The target is an ester cyclase: MAANNLPHLQRFIEFINSGDTKIGQEVVSDSAIFHVPFGPEPLKGLDGYLHILGTMRGAFPDINWTLQETISEGDKVVARFETRGTHKGDFMGVPASGKSICMTALNIYRFADGKIVEERGQPDIFGLMMQIGAIPGPPPPSAS

The starting antibody Fv, numbered sequentially along each chain: VH: QVQLVQSGAEVKKPGASVKVSCKASGYTFTPFYIHWVRQAPGQGLEYMGWINTLSGGANYAQKFQGRVTMTRDTSISTVYMEVRRLRSDDTAVYYCATQTFLEEVWGQGTLVTVSS VL: DIVMTQSPSSLSASVGDRVTITCRASQNIDIALHWYQHEPGKAPKLLIYANAPVSGGVTSRFSGSGSGTDFTLTISTLQPEDFATYYCLQTVSQPRTFGGGTKVDIK

Predicted structure:
């Protein structure tokens, strides 16, 4: 029987939407690797993910991740998310705008023994920055 | 590696101006905001304001409105913070800082001494 | 401006002590309160971002808690390198505002 990791991903989504660290301990491997935008090094383990979650919740206290579709193959699940919230705190140094946001992401989750061991994601940070007003749509800086 | 390098210490007389530079490296300079914070001797940290490096738009805490101007030069990835009509209570270490998604980086600080 | 009231202004403690520092906001700031460590001669260092630890630091001893107007930084087991002044910062309303600081002296 092929591994079915979709329930484990759904439990992880329950963790990130609730902030319940007991659920996080169930679903995140101690050796998990989370690749992040703009960072030179991946974050590790549950504490690494809590840094990501705190960053997002500090900016968007009502943030919620909604799973839209998945593709499962072997030990991996590819997941498309829509993430919604209201910009009520600083995000990447950008002051609160009060705007409602919707950010899409495509993430690859790798599992071992029912736990996440790696996440590689492509969140639409550019789109999010435009929604909150930090990027008004200029040409790329190197386009000369 | 993200790095902010500030200009050197300055000694000024009351009534003069000072312009502190903050040069960024190790990341794409725009559109990340640069924030300025100062600390007077024996005092706590005091937030001064920010500049959007893409648009050049800036915001200043009310105490500094009208006396502080922030500008940037994107061709050399540098922000400038100018304080005009200096007073002795402007003596402080001035810091620039930037935030990416999960990193926060501060400059080394610039001591500005205002004395007669 | 949002006023951040931090207490105590200073304290003395021994290595191994549990230390608690509080910060109160003049209005609701949800969880958008951050904690900094500032050592003389160095730039401030972010320790806690919205109650979450910052990776790559001395985060196992430091924890943040609270929401709304009342926030706490806890150092579970004080170490000699924790001699510093600690500041809270709110980032909900412009301008950002720091608390007055708490100087921790190690005996």
């Amino acid at each position: 029987m092929a591994a079915n990791n979709l329930p484990h991903l759904q439990r992880f989504i329950e963790f990130i939407n609730s902030g319940d660290t007991k659920i996080g301990q169930e679903v995140v491997s101690d050796s998990a690797i989370f690749h992040v935008p703009f960072g030179p090094e991946p974050l590790k383990g549950l504490d690494g993910y809590l840094h990501i979650l705190g960053t997002m919740r500090g900016a968007f206290p009502d943030i919620n991740w909604t799973l839209q579709e998945t593709i499962s193959e072997g030990d991996k699940v590819v997941a498309r998310f829509e993430t919604r919230g209201t910009h009520k705190g600083d995000f990447m140094g950008v002051p609160a705008s009060g705007k409602s946001i919707c950010m899409t992401a495509l993430n690859i989750y790798r599992f071992a023994d029912g736990k996440i061991v790696e996440e590689r994601g492509q969140p639409d940070i550019f789109g999010l920055m435009m929604q909150i007003g930090a990027i008004p749509g200029p040409p790329p800086p190197s386009a000369s | 590696q993200v790095q902010l390098v500030q200009s050197g210490a300055e000694v000024k007389k009351p009534g003069a101006s000072v312009k502190v530079s903050c040069k960024a490296s190790g990341y794409t300079f725009t559109p990340f905001y640069i924030h300025w914070v100062r600390q007077a001797p024996g005092q706590g940290l005091e937030y001064m304001g920010w500049i959007n490096t893409l648009s050049g738009g800036a915001n200043y805490a009310q105490k500094f409105q009208g006396r502080v101007t922030m500008t940037r030069d994107t061709s050399i990835s540098t922000v400038y913070m100018e304080v005009r009509r200096l007073r002795s209570d402007d003596t402080a270490v001035y810091y620039c800082a930037t935030q990416t998604f999960l990193e926060e980086v501060w400059g080394q600080g610039t001591l500005v001494t205002v004395s007669s | 401006d949002i006023v951040m009231t931090q207490s105590p202004s200073s304290l003395s403690a021994s290595v191994g002590d549990r230390v608690t520092i509080t910060c109160r906001a003049s209005q609701n700031i949800d969880i958008a309160l951050h904690w900094y460590q500032h050592e003389p001669g160095k730039a401030p260092k972010l320790l806690i971002y919205a109650n979450a630890p910052v990776s790559g630091g001395v985060t196992s001893r430091f924890s943040g808690s609270g929401s709304g107007t009342d926030f706490t930084l806890t150092i579970s087991t004080l170490q000699p390198e924790d001699f510093a002044t600690y500041y809270c910062l709110q980032t909900v309303s412009q301008p950002r505002t720091f608390g007055g600081g708490t100087k921790v002296d190690i005996k």

All structures and binding outcomes here are computed predictions, and none has been measured.

## Variant 1

Think of heavy-chain Y33W as a large downgrade to predicted binding. Tyr33, in CDR-H1, rests against the target loop at Gly93, Val94 and Pro95. The larger tryptophan may not fit there, but the variant yields no reliable pose to inspect. The starting antibody remains the working design.

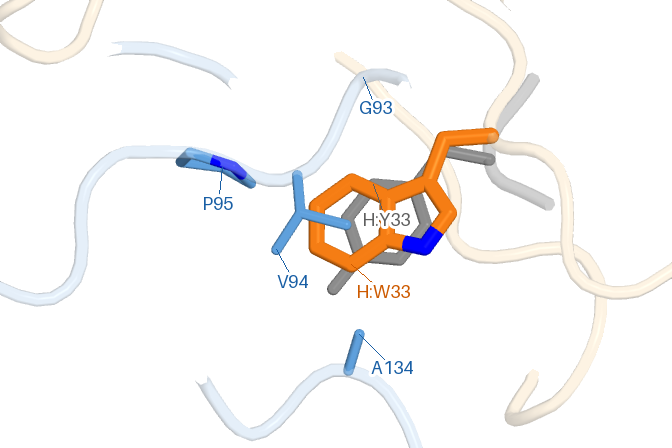
Heavy-chain Y33W beside target Gly93, Val94 and Pro95, with the old side chain gray, the new one orange and target residues blue. The close-ups each come from a single predicted structure, whose polar contacts are dashed; the text goes by what most predictions agree on, which may be fewer bonds.

## Variant 2

For heavy-chain Q99K+F101I with light-chain D30E, predicted affinity declines sharply. In CDR-H3, Phe101 lies among target Pro37, Ile52, Thr55, Met56, Phe91 and Met92, whereas isoleucine reaches only Phe38 and Met92. Heavy-chain Lys99 loses glutamine's hydrogen bond to the target Gly93 backbone, and light-chain Ser55 loses its bond to target His51. A new salt bridge from light-chain Glu30 to target Lys88 apparently cannot compensate.

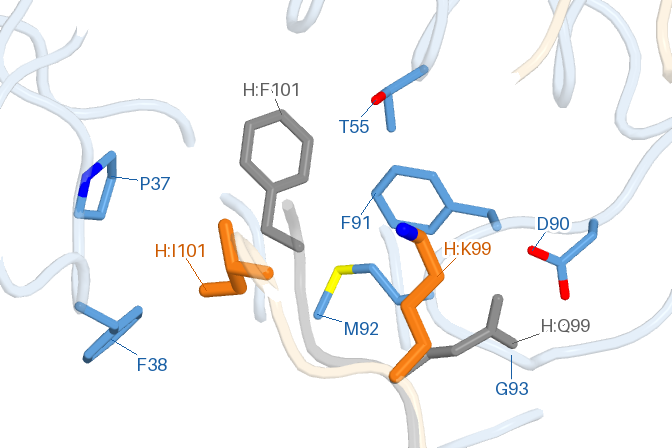
Heavy-chain Q99K+F101I near target Pro37, Phe38, Met92 and Gly93.

## Variant 3

Following heavy-chain T100S with light-chain I31T+Y49S, the target is expected to be bound less well than by the working design. Light-chain Ile31 packs against target Arg57 and Gly58, and light-chain Tyr49 against Gly54 and Thr55; their smaller replacements only graze the target. Heavy-chain position 100 stays marginal, while heavy-chain Phe32 loses target Phe38 and Met92. Thinner packing is a plausible cause.

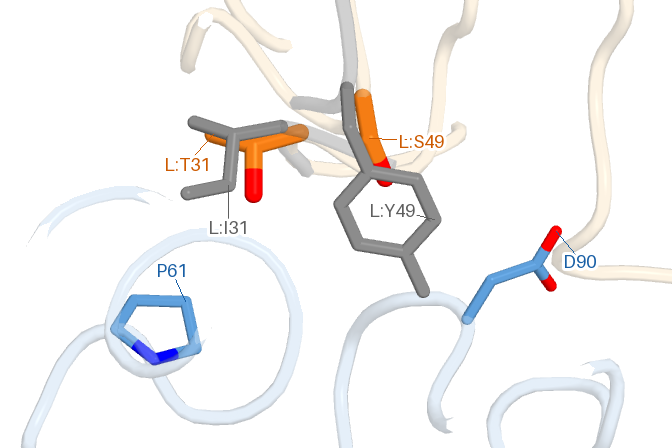
Light-chain I31T+Y49S near target Pro61 and Asp90, with the old binder laid onto the new pose.

## Variant 4

Heavy-chain Y33W+F101L is combined with light-chain V54M, and modelled binding deteriorates greatly. The original residues meet the target's Gly93 loop, its hydrophobic pocket around Met56, and His51, respectively. No dependable pose emerges. Since Y33W does comparable harm alone, little can be learned about its companions.

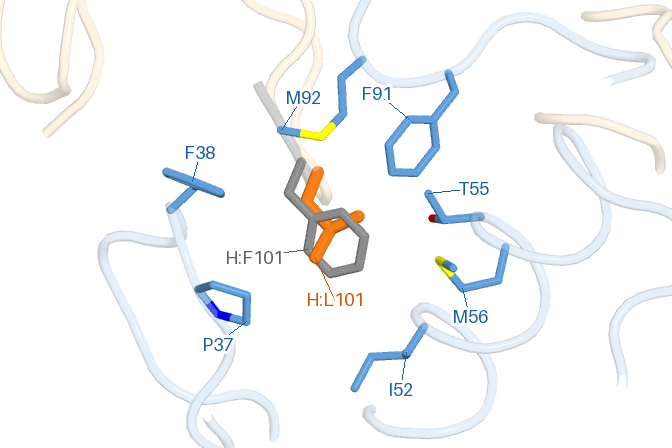
Heavy-chain F101L among target Pro37, Ile52, Met56 and Phe91.

## Variant 5

With heavy-chain F101G+L102P and light-chain A50D, the predicted association weakens severely. Heavy-chain Leu102 ordinarily covers target Val36, Leu43, His51, Ile52 and Thr55. Glycine removes the neighbouring ring, proline constrains CDR-H3, and aspartate brings charge near target Gly54 and Gly58. Any of these could explain why the complex cannot be modelled with confidence.

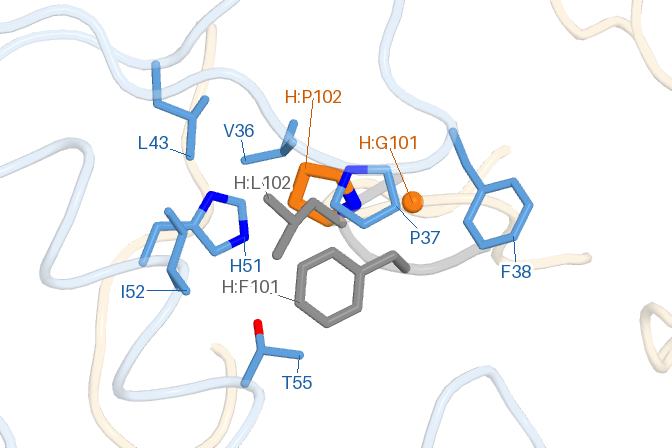
Heavy-chain F101G+L102P, laid onto the earlier design's pose, near target Val36, Pro37, Leu43 and Ile52.

## Variant 6

Judged against the working design, heavy-chain Y33F with light-chain S55G has a looser predicted hold. Phe33 keeps tyrosine's packing and adds target Ala134, while Gly55 preserves the backbone hydrogen bond to target His51. These local contacts do not explain the decline, although heavy-chain Phe32 does part from target Phe38.

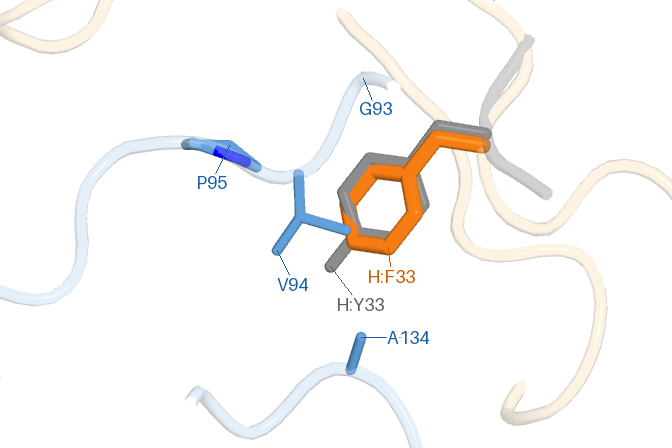
Heavy-chain Y33F beside target Gly93, Val94, Pro95 and Ala134.

## Variant 7

Think of heavy-chain F101V with light-chain V54F+V92Q as a major setback to predicted binding. The side chain in the target pocket shrinks, while larger ones replace light-chain Val54, against target His51, and Val92, near target Lys88 and Ala96. An underfilled pocket is plausible, but no trustworthy pose is available to confirm it.

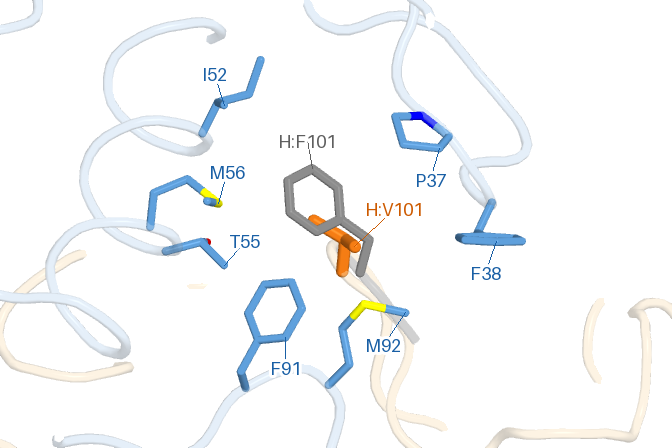
Heavy-chain F101V among target Pro37, Ile52, Met56 and Met92.

## Variant 8

For heavy-chain T30I+Y33F, computed affinity falls below that of the working design. Neither residue at position 30 engages the target steadily, and Phe33 again adds target Ala134. Heavy-chain Gln1 gains target Pro40, but in CDR-H1 Pro31 loses target Ile135 and Phe32 loses Phe38 and Met92. Both Y33F variants thus disturb Phe32, hinting that the tyrosine hydroxyl helps position this loop.

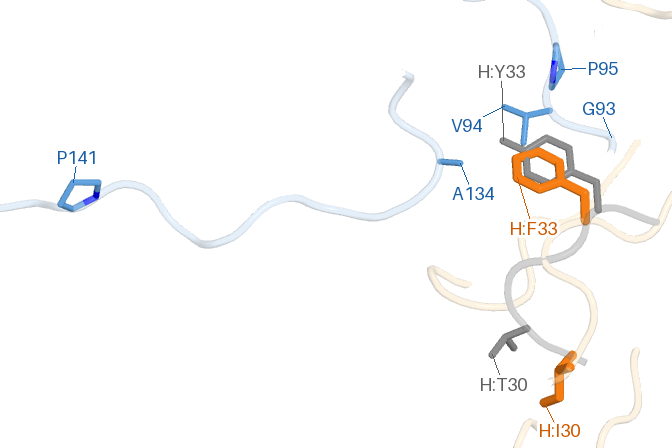
Heavy-chain T30I+Y33F with target Gly93, Pro95, Ala134 and Pro141.

## Variant 9

Following heavy-chain Y33D with light-chain A32G, the target is predicted to be bound far more weakly. Light-chain Ala32 only brushes target Gly58, so suspicion falls on trading an aromatic ring for a charge beside target Val94 and Pro95. The new pose is too uncertain to settle the matter.

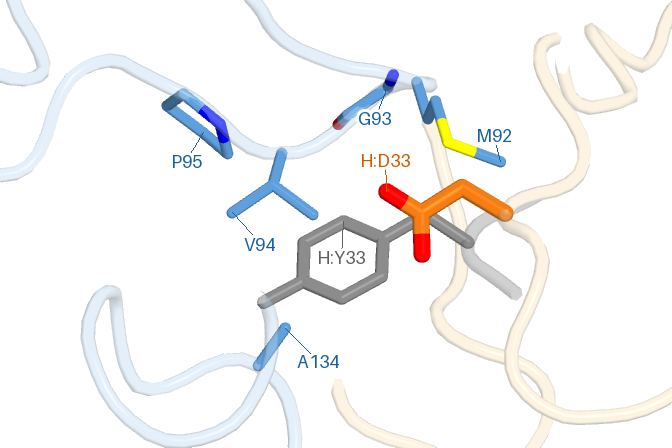
Heavy-chain Y33D beside target Met92, Gly93, Val94 and Pro95.

## Variant 10

Heavy-chain F101Y+L102N is combined with light-chain A50G, and computed binding deteriorates greatly. Light-chain Ala50 has little contact to lose, whereas both heavy-chain mutations add polar groups where the target offers mostly nonpolar surface. Burying such groups without partners is costly, a likely explanation here, though no reliable pose results.

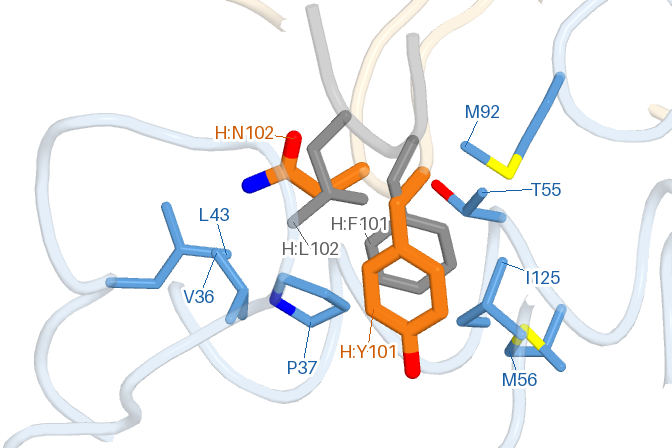
Heavy-chain F101Y+L102N among target Val36, Leu43, Met56 and Ile125.

## Variant 11

With heavy-chain Y33A, the modelled association becomes much weaker. A methyl group replaces the ring lying along target Gly93 to Pro95, and no convincing pose remains. Alanine and tryptophan each fare badly alone, suggesting that this site needs something close to tyrosine's size and shape.

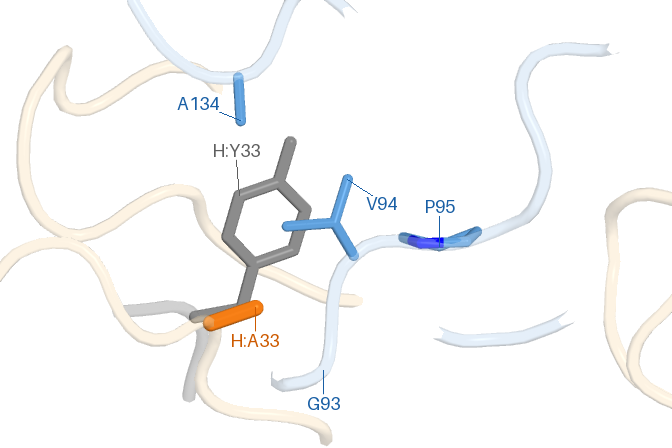
Heavy-chain Y33A beside target Gly93, Val94, Pro95 and Ala134.

## Variant 12

Judged against the working design, heavy-chain L54V has a predicted hold that is about as firm. Leu54, in CDR-H2, leans on target Ile135, while valine merely skims Ile135 and Pro136. This contact seems to contribute little, and the working design is still the starting antibody.

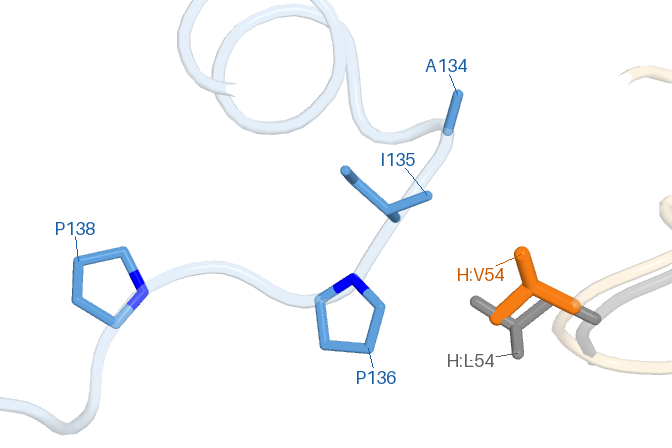
Heavy-chain L54V near target Ala134, Ile135 and Pro136.

## Variant 13

Think of heavy-chain S55T with light-chain V92G as an upgrade to predicted binding. In CDR-H2, Ser55 has no steady contact, but threonine, with its extra methyl, packs against target Pro136. Light-chain position 92 remains only lightly in touch with target Lys88 and Ala96, and its neighbour Thr91 loses a backbone hydrogen bond to target Asp90. Either added packing or a freer CDR-L3 could be responsible. Both mutations enter the working design.

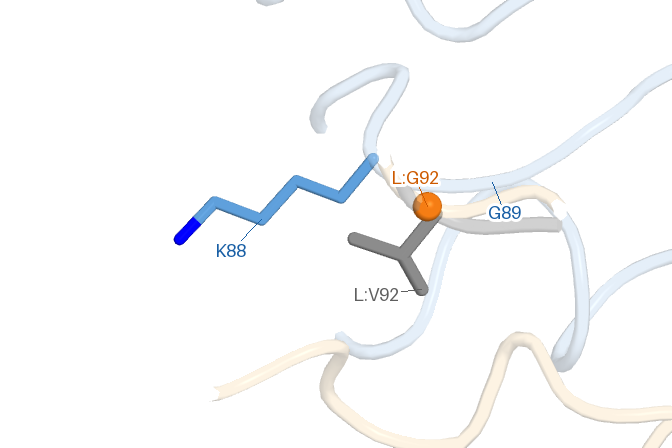
Light-chain V92G beside target Lys88 and Gly89.

## Variant 14

For heavy-chain Q99A with light-chain T91S+Q94L, predicted affinity drops far below that of the new working design. Heavy-chain Ala99 keeps target Met92 but loses Gly93. In the light chain, Ser91 gains a hydrogen bond to target Asp90, Leu94 retains target Pro95, and contact with target Gly58 passes from Ile31 to Tyr49. These modest shifts do not readily explain so large a drop.

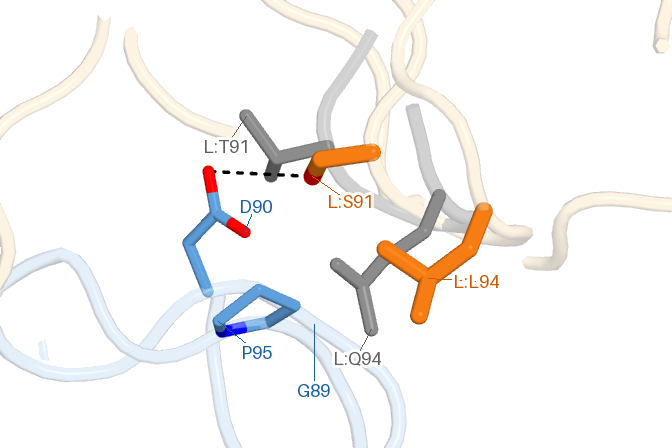
Light-chain T91S+Q94L near target Gly89, Asp90 and Pro95.

## Variant 15

Following heavy-chain Q99R, the target is expected to be bound better than by the working design. Arginine gives up glutamine's packing on target Gly93, keeps Met92 and forms a salt bridge with Asp90. Light-chain Tyr49 also gains packing and a hydrogen bond there. A long, positive side chain appears to suit this acidic site; lysine formed no such bridge earlier, though it came with other mutations. Q99R is carried forward.

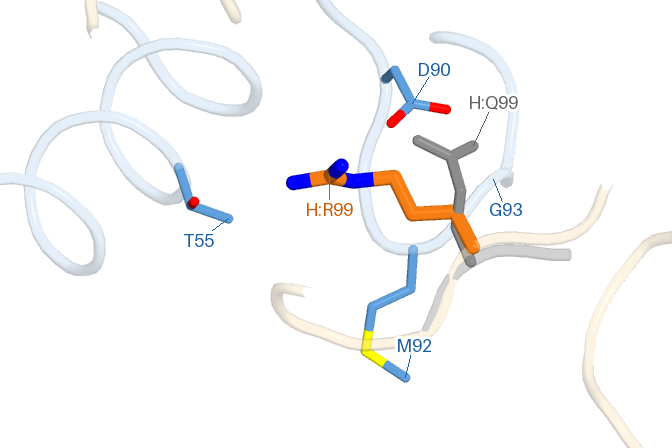
Heavy-chain Q99R with target Thr55, Asp90, Met92 and Gly93.

## Variant 16

Heavy-chain T100N+L102V is combined with light-chain Y49L, and modelled binding improves on the working design. In CDR-H3, Asn100 packs against target Phe38, which threonine only grazed. Val102 keeps target Val36 and Leu43 and trades Ile52 and Thr55 for His51, to which its backbone hydrogen-bonds. Between them, Phe101 gains target Val36 and Ile125.

In the light-chain framework, Leu49 covers target Gly54 and Thr55 but gives up tyrosine's bonds to Asp90, and heavy-chain Arg99 loses its salt bridge. Better seating of CDR-H3 may outweigh these losses, although no single mutation can be credited. All three are kept.

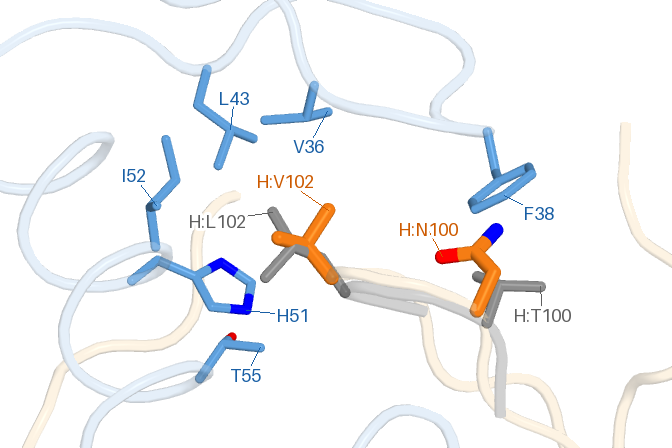
Heavy-chain T100N+L102V among target Val36, Phe38, Leu43 and His51.

## What the target favors

The best design carries heavy-chain S55T+Q99R+T100N+L102V and light-chain Y49L+V92G. Its interface is confidently modelled, and it is predicted to bind far better than the start.

Its sequence: VH: QVQLVQSGAEVKKPGASVKVSCKASGYTFTPFYIHWVRQAPGQGLEYMGWINTLTGGANYAQKFQGRVTMTRDTSISTVYMEVRRLRSDDTAVYYCATRNFVEEVWGQGTLVTVSS VL: DIVMTQSPSSLSASVGDRVTITCRASQNIDIALHWYQHEPGKAPKLLILANAPVSGGVTSRFSGSGSGTDFTLTISTLQPEDFATYYCLQTGSQPRTFGGGTKVDIK

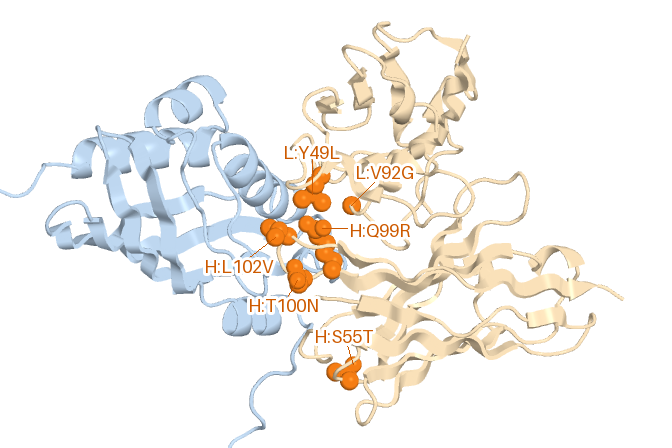
The final complex, with the target pale blue, the binder pale orange and side chains that differ from the start as orange spheres.

The predictions favor two aromatic anchors on the heavy chain: Tyr33 against target Gly93 to Pro95, and Phe101 in the pocket lined by target Ile52, Met56, Phe91 and Met92. Every replacement of either accompanies weaker predicted binding, although only Tyr33 is ever mutated alone.

Around these anchors, the favored residues are aliphatic at heavy-chain 102, facing target Val36 and Leu43, and large enough at light-chain 49 to cover target Thr55. Heavy-chain Thr55 and Asn100 add packing on target Pro136 and Phe38. Target Asp90 pairs with light-chain Arg96 and Thr91. Arginine is also favored at heavy-chain 99, the only gain isolated to one mutation, even though its salt bridge does not persist.

The predictions argue against resizing either aromatic anchor, placing polar groups at heavy-chain 101 and 102, or trimming light-chain 31 and 49 together to small polar residues. On this surface, they tend to reward close nonpolar packing more than an added salt bridge or hydrogen bond.